Side-chain replacements in a minibinder for ribonuclease VapC

The target is ribonuclease VapC from Actinomycetota.

Target sequence: MRVVLDTSVLIDGLSEPVDAEFAISTISLAELHFGVLMAKAPEIRAARLRRLAVLERAFEALPVTDAIARTYGAIAATVAAAGRQPRARSFDLVIAATAATHEAVLYTRNPKDFVHLNDFVEIVAV

Starting binder sequence: QKKPKFLRISVTKEEYEDVLRLVRRAARRRGFDDISEDELGQLALEFFFELYANDDGGSLEDQVERFMR

Backbone model:
Amino acid sequence: MRVVLDTSVLIDGLSEPVDAEFAISTISLAELHFGVLMAKAPEIRAARLRRLAVLERAFEALPVTDAIARTYGAIAATVAAAGRQPRARSFDLVIAATAATHEAVLYTRNPKDFVHLNDFVEIVAV
Amino acid sequence: QKKPKFLRISVTKEEYEDVLRLVRRAARRRGFDDISEDELGQLALEFFFELYANDDGGSLEDQVERFMR
Repeated sequence: MRVVLDTSVLIDGLSEPVDAEFAISTISLAELHFGVLMAKAPEIRAARLRRLAVLERAFEALPVTDAIARTYGAIAATVAAAGRQPRARSFDLVIAATAATHEAVLYTRNPKDFVHLNDFVEIVAV
Repeated sequence: QKKPKFLRISVTKEEYEDVLRLVRRAARRRGFDDISEDELGQLALEFFFELYANDDGGSLEDQVERFMR
């Protein structure tokens, strides 16, 4: 089973045994880099930097390709048709488009951020 | 060394519980007696990423100690 981890899982972790092929998006790396610079205390910054270093050693993060950009357009249109503002959560929707394009399940701690997307990608709350 | 786009991780319930126990022990030795379950899960996930991406060998306890260093 292929799984894309959204940024919330990378921050908060998993509480269950794992048996999957995991990937991360470059968008999650962007969010984590921002989090290092926004850390409110030196010990928090060090922990966030250590996590980021582990992820960058472990994964070649998935880039945003032309196929993912096309899938994002369809996802964003569906979100807009449902009366929501797709640009309010652009990064989340690019990550969802990444999972959909790779035929992967999306793991998240925040399934409410991915409502209306079940036609594109399976969302699993972890 | 070449890092993958999709990292295969396959961990049994027993192995997962063993890692949690070892991480908690290593944290206590470093003065972190009050580590939360969320912090423990965060460290365990990071450990599994490190283990499956680039494993230098040794016992599981040795691997956890190197990771926690």

All structures and changes in binding described here are computed by a model that judges predicted interfaces, and none is measured.

Round 1. The replacement F49I alters the binder's second helix, where the phenylalanine rests against target L5, L55 and F59. Predicted affinity is higher, and this design becomes the current lead. The isoleucine keeps target F59 and trades L5 and L55 for V54. Nearby, binder L45 reaches target L10, and binder E46 forms a salt bridge with target R51. A smaller hydrophobic side chain may let the helix settle more comfortably against the target.

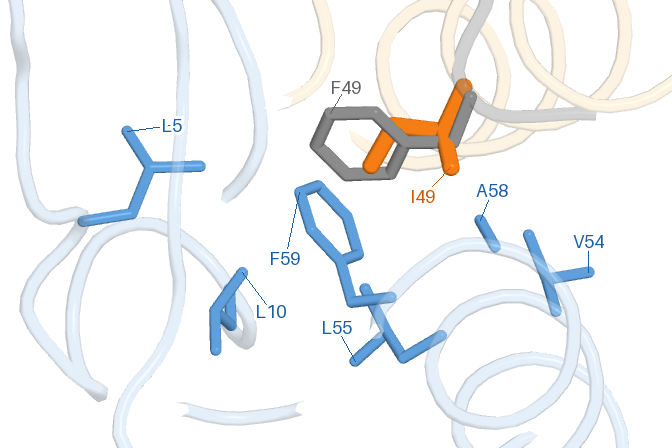
F49I is shown with target L5, L10, V54, L55, A58 and F59, the old side chain in gray, the new one in orange and target residues in blue. The close-ups each come from a single predicted structure, whose polar contacts are dashed; the discussion ignores those that don't recur across predictions.

Round 2. K5P and Y16H are made together. Binder K5, in a loop, lies against target E60 and L62, while Y16, in the first helix, hydrogen-bonds to the backbone of target L14 and covers S15, E16 and P17. The pair lowers predicted affinity and is dropped. Proline only grazes the target, and histidine retains just E16 and P17. Binder L45 also loses target L10 and L14. Contact thins at both replaced positions, so either could be responsible.

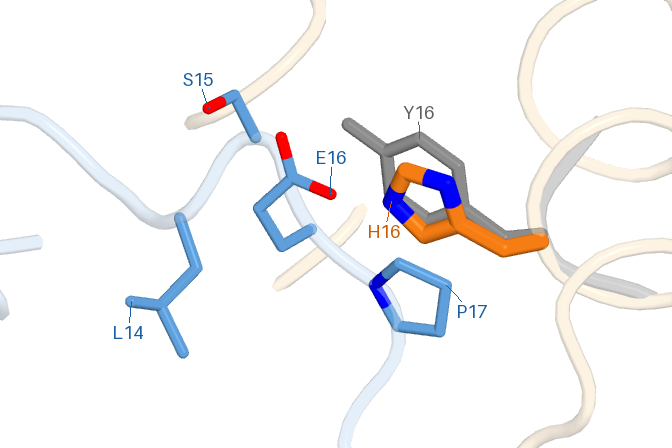
Y16H is shown beside target L14, S15, E16 and P17.

Round 3. S10F replaces a serine in the binder's strand that hydrogen-bonds to target D19, and L43E replaces a second-helix leucine that just brushes target R50. Predicted affinity is lower than for the current lead, which stays. The glutamate gains a salt bridge with target R51, but the phenylalanine lies against D19 without a hydrogen bond. Giving a carboxylate a nonpolar ring in place of a hydroxyl is a plausible cost, although the two effects cannot be separated.

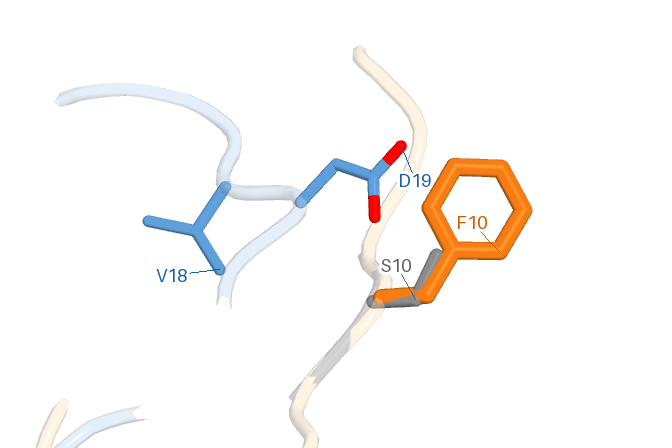
S10F is shown with target V18 and D19.

Round 4. L7P changes a strand residue that shares a backbone hydrogen bond with target F22 and leans on target F59. The result is a far lower predicted affinity, and leucine is retained. Both contacts survive in the model, but farther along the strand binder R8 loses its packing against target D19, and binder I9 loses target V18. Proline restricts the backbone and has no amide hydrogen, so it probably distorts the pairing of the binder's strand with the target's.

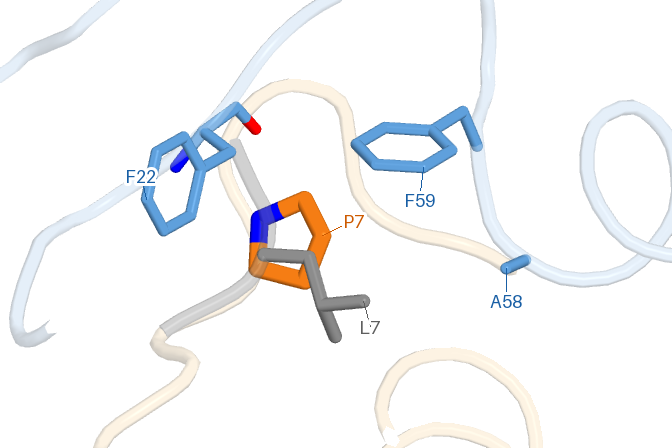
L7P is shown with target F22, A58 and F59.

Round 5. R8V and I9L alter neighboring strand positions. Binder R8 forms a salt bridge with target D19 and runs along D19, A20 and E21, while I9 touches target V18 and F22 and pairs with the backbone of A20. Predicted affinity is about the same, and neither replacement is kept. Leucine reproduces the isoleucine's contacts, valine loses the salt bridge and scarcely reaches the target, and binder Q42 gains target R51. The salt bridge appears dispensable, unless the other changes offset its loss.

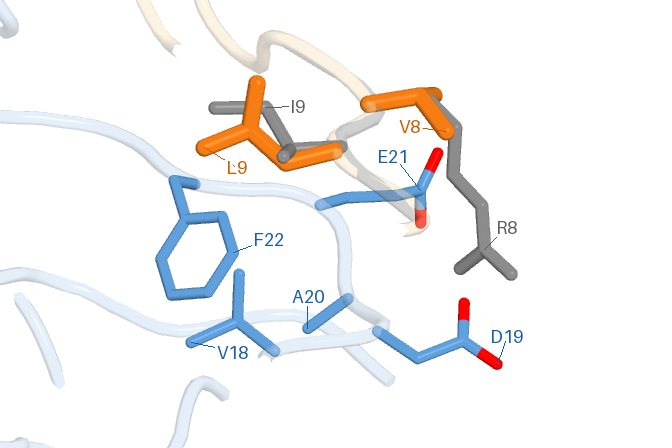
R8V and I9L are shown along target V18, D19, A20, E21 and F22.

Round 6. L7F puts an aromatic ring in place of the leucine that pairs with target F22 and touches F59. Predicted affinity comes out lower, so the current lead stands. The phenylalanine makes the same contacts, but binder R8 no longer lies against target D19 and A20, and binder A53 parts from target A58. The ring may be too bulky to fit without displacing its neighbors.

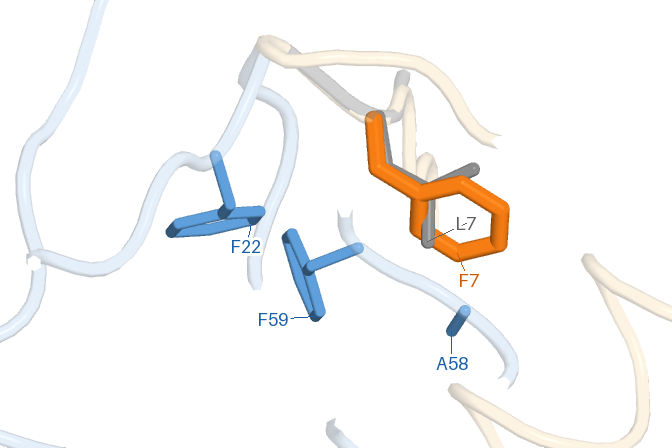
L7F is shown beside target F22, A58 and F59.

Round 7. L7K is combined with G41F. The leucine contacts target F22 and F59, and the glycine, in the second helix, makes a backbone hydrogen bond with target L14. This design has lower predicted affinity and is set aside. Lysine keeps the leucine's contacts and adds target A58, while phenylalanine spreads over target G13, L14 and S15 without the hydrogen bond. A charge beside a nonpolar patch, the lost backbone bond, or both may explain the decline.

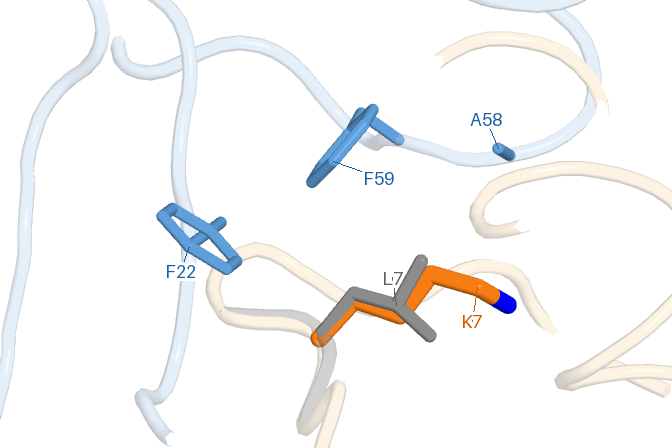
L7K is shown with target F22, A58 and F59.

Round 8. Y16W and E46L change one residue in each of two binder helices. The tyrosine hydrogen-bonds to the backbone of target L14 and covers S15 through P17, and the glutamate forms salt bridges with target R50 and R51. Predicted affinity is far higher, and both replacements join F49I in the current lead. Tryptophan lies across target L14 through P17 without the hydrogen bond, and leucine nestles against target R51, V54 and L55. Binder D38 gains a salt bridge with target R109 while approaching the like-charged D12, and binder Q42 and L45 shed some packing. Burying nonpolar surface seems to outweigh the lost polar bonds, though this round cannot divide the credit.

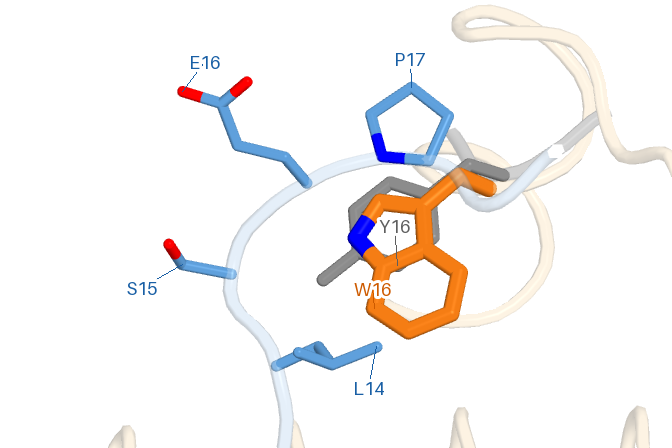
Y16W is shown against target L14, S15, E16 and P17.

Round 9. P4V is paired with D38N. Binder P4, in a loop, shares a backbone hydrogen bond with target E60, and D38, in the second helix, sits against target D12 while bridging to R109. Predicted affinity is essentially unchanged, and the current lead remains. Valine adds a backbone bond to target A58. Asparagine removes the charge repulsion with D12 but turns the R109 salt bridge into a hydrogen bond, effects that may cancel.

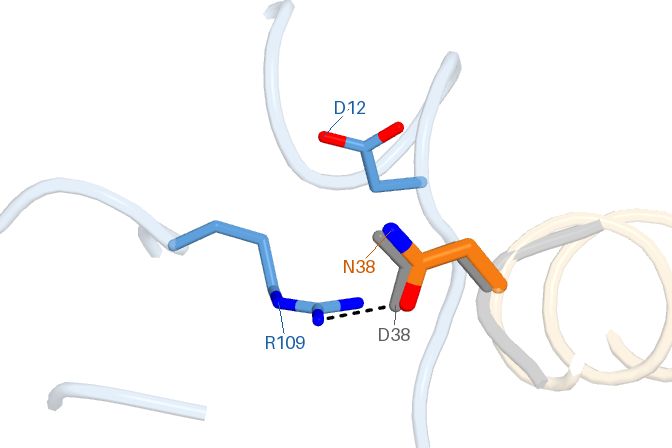
D38N is shown with target D12 and R109.

Round 10. A53S adds a hydroxyl to a second-helix alanine that touches target A58. There is no appreciable change in predicted affinity, so alanine stays. Serine makes the same contact and finds no hydrogen-bond partner on the target, which suggests that either small side chain serves.

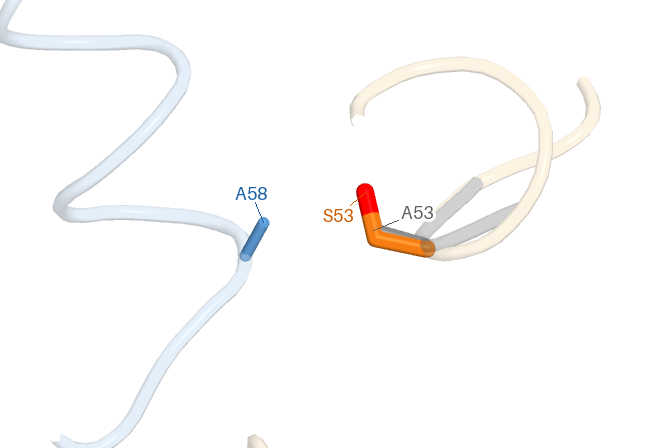
A53S is shown next to target A58.

Round 11. R8K and L46A are tried together. The arginine bridges to target D19 and lies along D19 through E21, and the leucine contacts target R51, V54 and L55. Predicted affinity is lower, and both are discarded. Lysine preserves the salt bridge and the E21 contact, whereas alanine hardly reaches V54, and several contacts shift elsewhere. Since position 8 tolerates a harsher change in round 5, the lost hydrophobic bulk at 46 is the likelier cause.

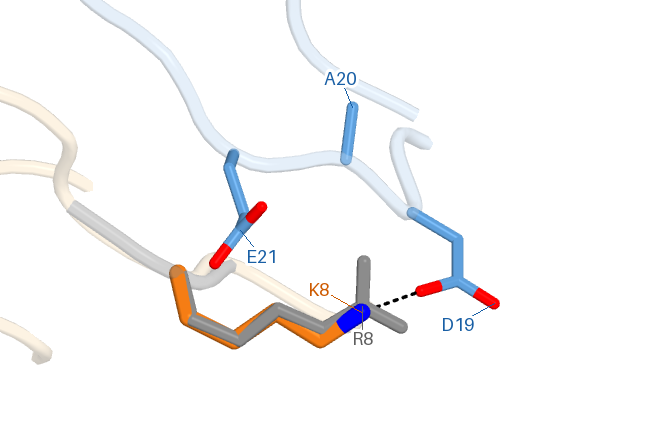
R8K is shown along target D19, A20 and E21.

Round 12. F6W enlarges a loop residue just before the binder's strand, where the phenylalanine sits among target R2, E21, A23, L62 and H102. Predicted affinity holds level, and the replacement is not adopted. Tryptophan keeps these partners and adds target V4, F22 and A104. The contacts do not explain why the wider footprint brings no benefit.

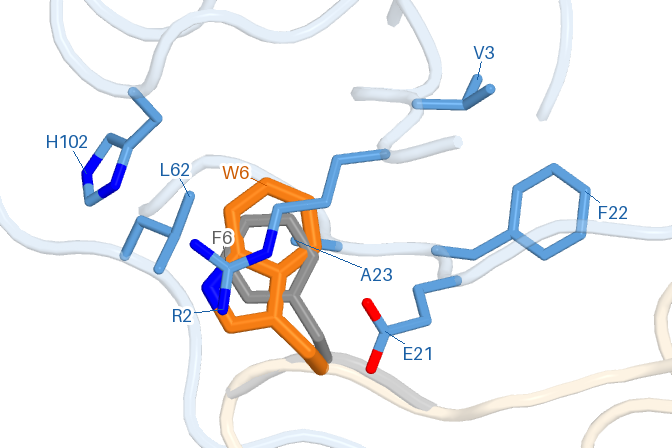
F6W is shown among target R2, V3, E21, F22, A23, L62 and H102.

Round 13. D38N is made alone, at the aspartate that lies against target D12 and forms a salt bridge with R109. The design roughly matches the current lead in predicted affinity and does not replace it. Asparagine still touches D12 and hydrogen-bonds to R109. As in round 9, relief from repulsion probably balances the weaker attraction.

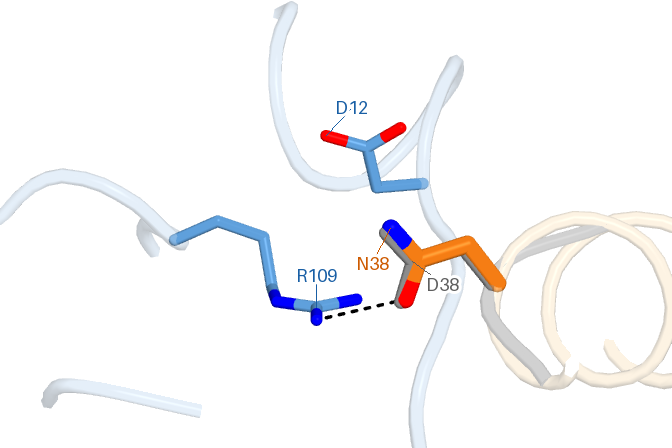
D38N is shown beside target D12 and R109.

Round 14. K3R changes a loop lysine that hydrogen-bonds to the backbone of target E56 and lies over R57, F59 and E60. Predicted affinity hardly moves, and lysine is retained. Arginine keeps those contacts, adds a hydrogen bond to the backbone of target F59 and touches A58. Near the end of a chain, such a bond may be worth little more than the bonds to water it replaces.

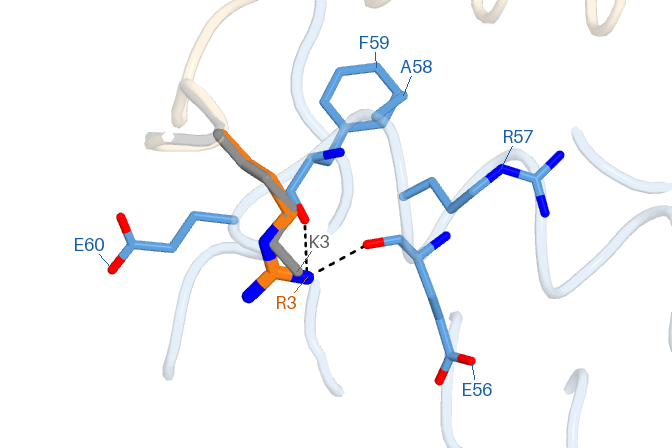
K3R is shown with target E56, R57, A58, F59 and E60.

Round 15. F6W and D38N are combined, replacing the phenylalanine among target R2, E21, A23, L62 and H102 and the aspartate near target D12 and R109. Together they leave predicted affinity about where it is, and the current lead stands. Each new residue makes the contacts it makes alone, while binder K3 loses target R57. The two individually neutral replacements show no sign of reinforcing each other.

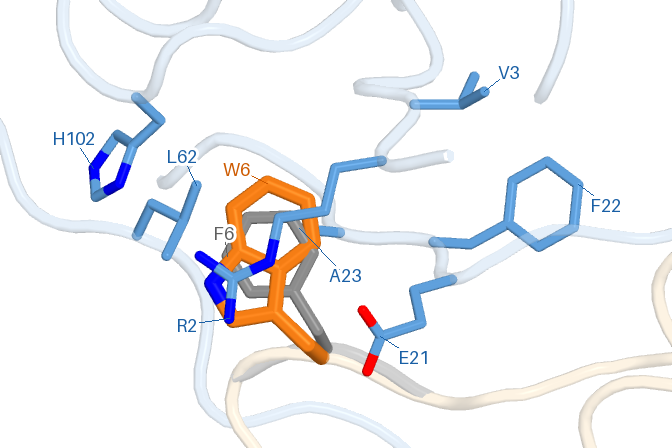
F6W is shown with target R2, V3, E21, F22, A23, L62 and H102.

Round 16. K3R is accompanied by D34N. The lysine contacts target E56, R57, F59 and E60, whereas the aspartate, in a binder loop, has no lasting contact with the target. Predicted affinity is similar, and neither is carried forward. Arginine again bonds to the backbones of target E56 and F59. Asparagine also finds no stable partner, so removing this charge appears to matter little.

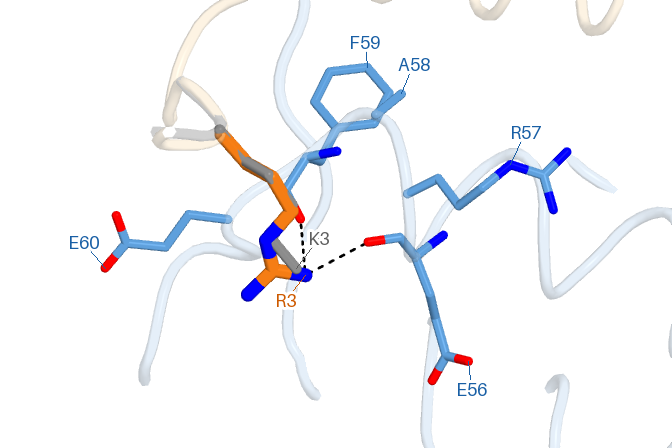
K3R is shown along target E56 through E60.

Round 17. L7K and L43F replace two binder leucines, one contacting target F22 and F59 and the other now resting on target R51. Predicted affinity is far lower, and both leucines stay. Lysine again adds target A58, phenylalanine makes no consistent contact, and binder D38 moves off target D12 amid other shifts. Lysine at position 7 is a suspect because it also appears in round 7, but it is not isolated in either round, and the lost R51 contact may contribute.

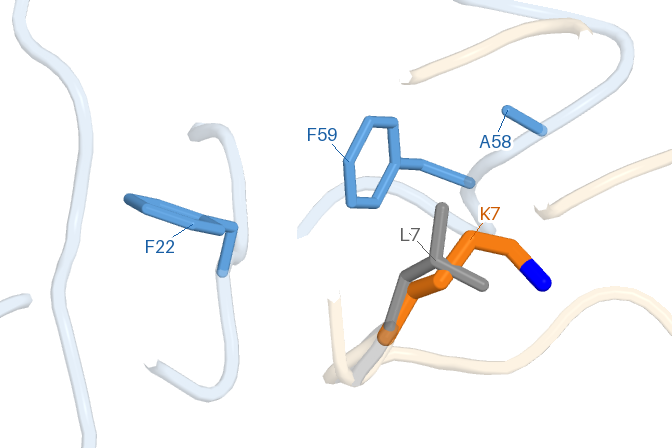
L7K is shown next to target F22, A58 and F59.

Round 18. K3Y is made with V11L. The lysine bonds to the backbone of target E56 and covers R57, F59 and E60. The valine, just beyond the binder's strand, holds target V18 through both packing and a backbone hydrogen bond. Lower predicted affinity rules the pair out. Tyrosine lies on target R57 through F59 without the E56 bond, and leucine only skims P17 and V18. Binder I9 loses V18 too. Despite new hydrogen bonds elsewhere, loosening at either end of this extended segment could account for the result.

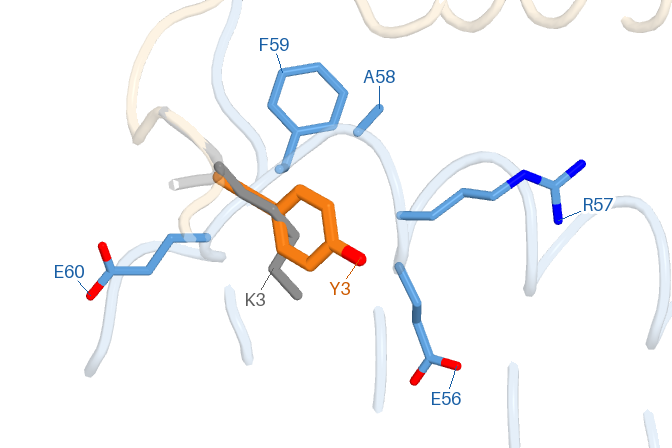
K3Y is shown with target E56 through E60.

Round 19. W16Q replaces the tryptophan that covers target L14, S15, E16 and P17. Predicted affinity is about the same, and the current lead keeps tryptophan. Glutamine gives up that packing but hydrogen-bonds to the backbone of L14, as the original tyrosine does, and binder L45 shifts from target L14 to V9. A large ring thus seems unnecessary here, which points indirectly to E46L as the main source of the gain in round 8.

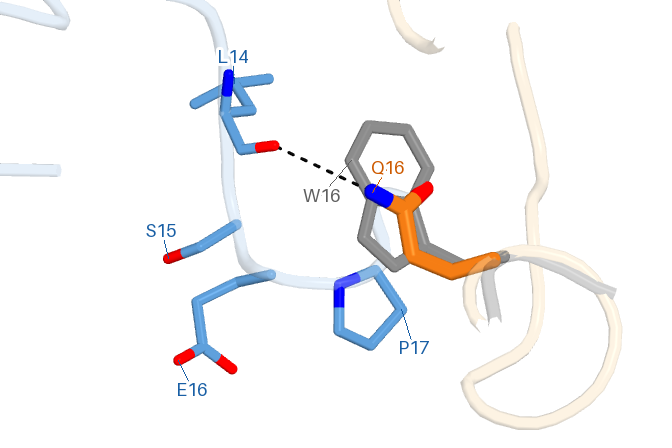
W16Q is shown beside target L14, S15, E16 and P17.

The best design overall is that of round 8, which carries Y16W, E46L and F49I. Its predicted affinity is far higher than that of the starting binder, and its interface is modelled with confidence.

Final binder sequence: QKKPKFLRISVTKEEWEDVLRLVRRAARRRGFDDISEDELGQLALLFFIELYANDDGGSLEDQVERFMR

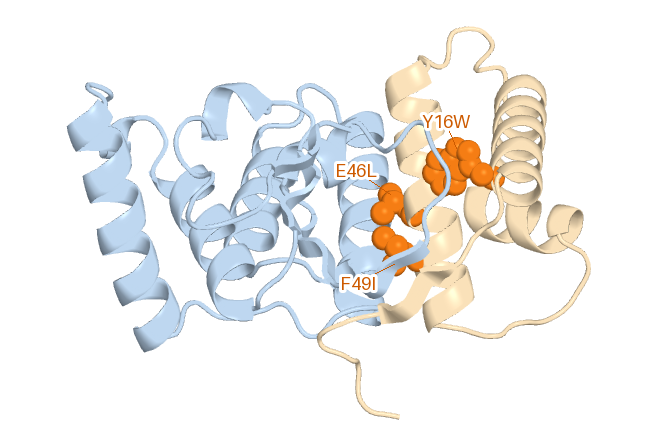
The whole final complex is shown with the target in pale blue, the binder in pale orange and the side chains that differ from the start as orange spheres.

The predictions favor a binder that pairs a strand with target V18 through F22 and lays a helix against the largely nonpolar surface around target V54, L55 and F59. On that helix, they favor leucine at binder position 46, apparently over both a salt-bridging glutamate and a short alanine, and isoleucine over phenylalanine at 49. Binder G41 and L43 are best left alone, though the evidence comes only from paired replacements. Around this core, binder D38, E39 and E50 meet target R109, R51 and R57, respectively, and asparagine serves equally well at 38.

Along the strand, binder L7, I9 and V11 supply backbone hydrogen bonds and aliphatic packing. Position 7 is the most clearly demanding: leucine is preferred to phenylalanine, strongly to proline and probably to lysine. Paired replacements also argue for keeping binder K5, S10 and V11 and a basic hydrogen-bond donor at 3. Binder position 6 accepts either phenylalanine or tryptophan, 8 appears permissive, and 53 takes alanine or serine. Position 16 can engage target L14 through either tryptophan packing or a glutamine hydrogen bond. Extra contacts at positions 3 and 6 do not raise predicted affinity, and the changes to avoid are those likely to disturb the strand pairing or leave the hydrophobic patch uncovered.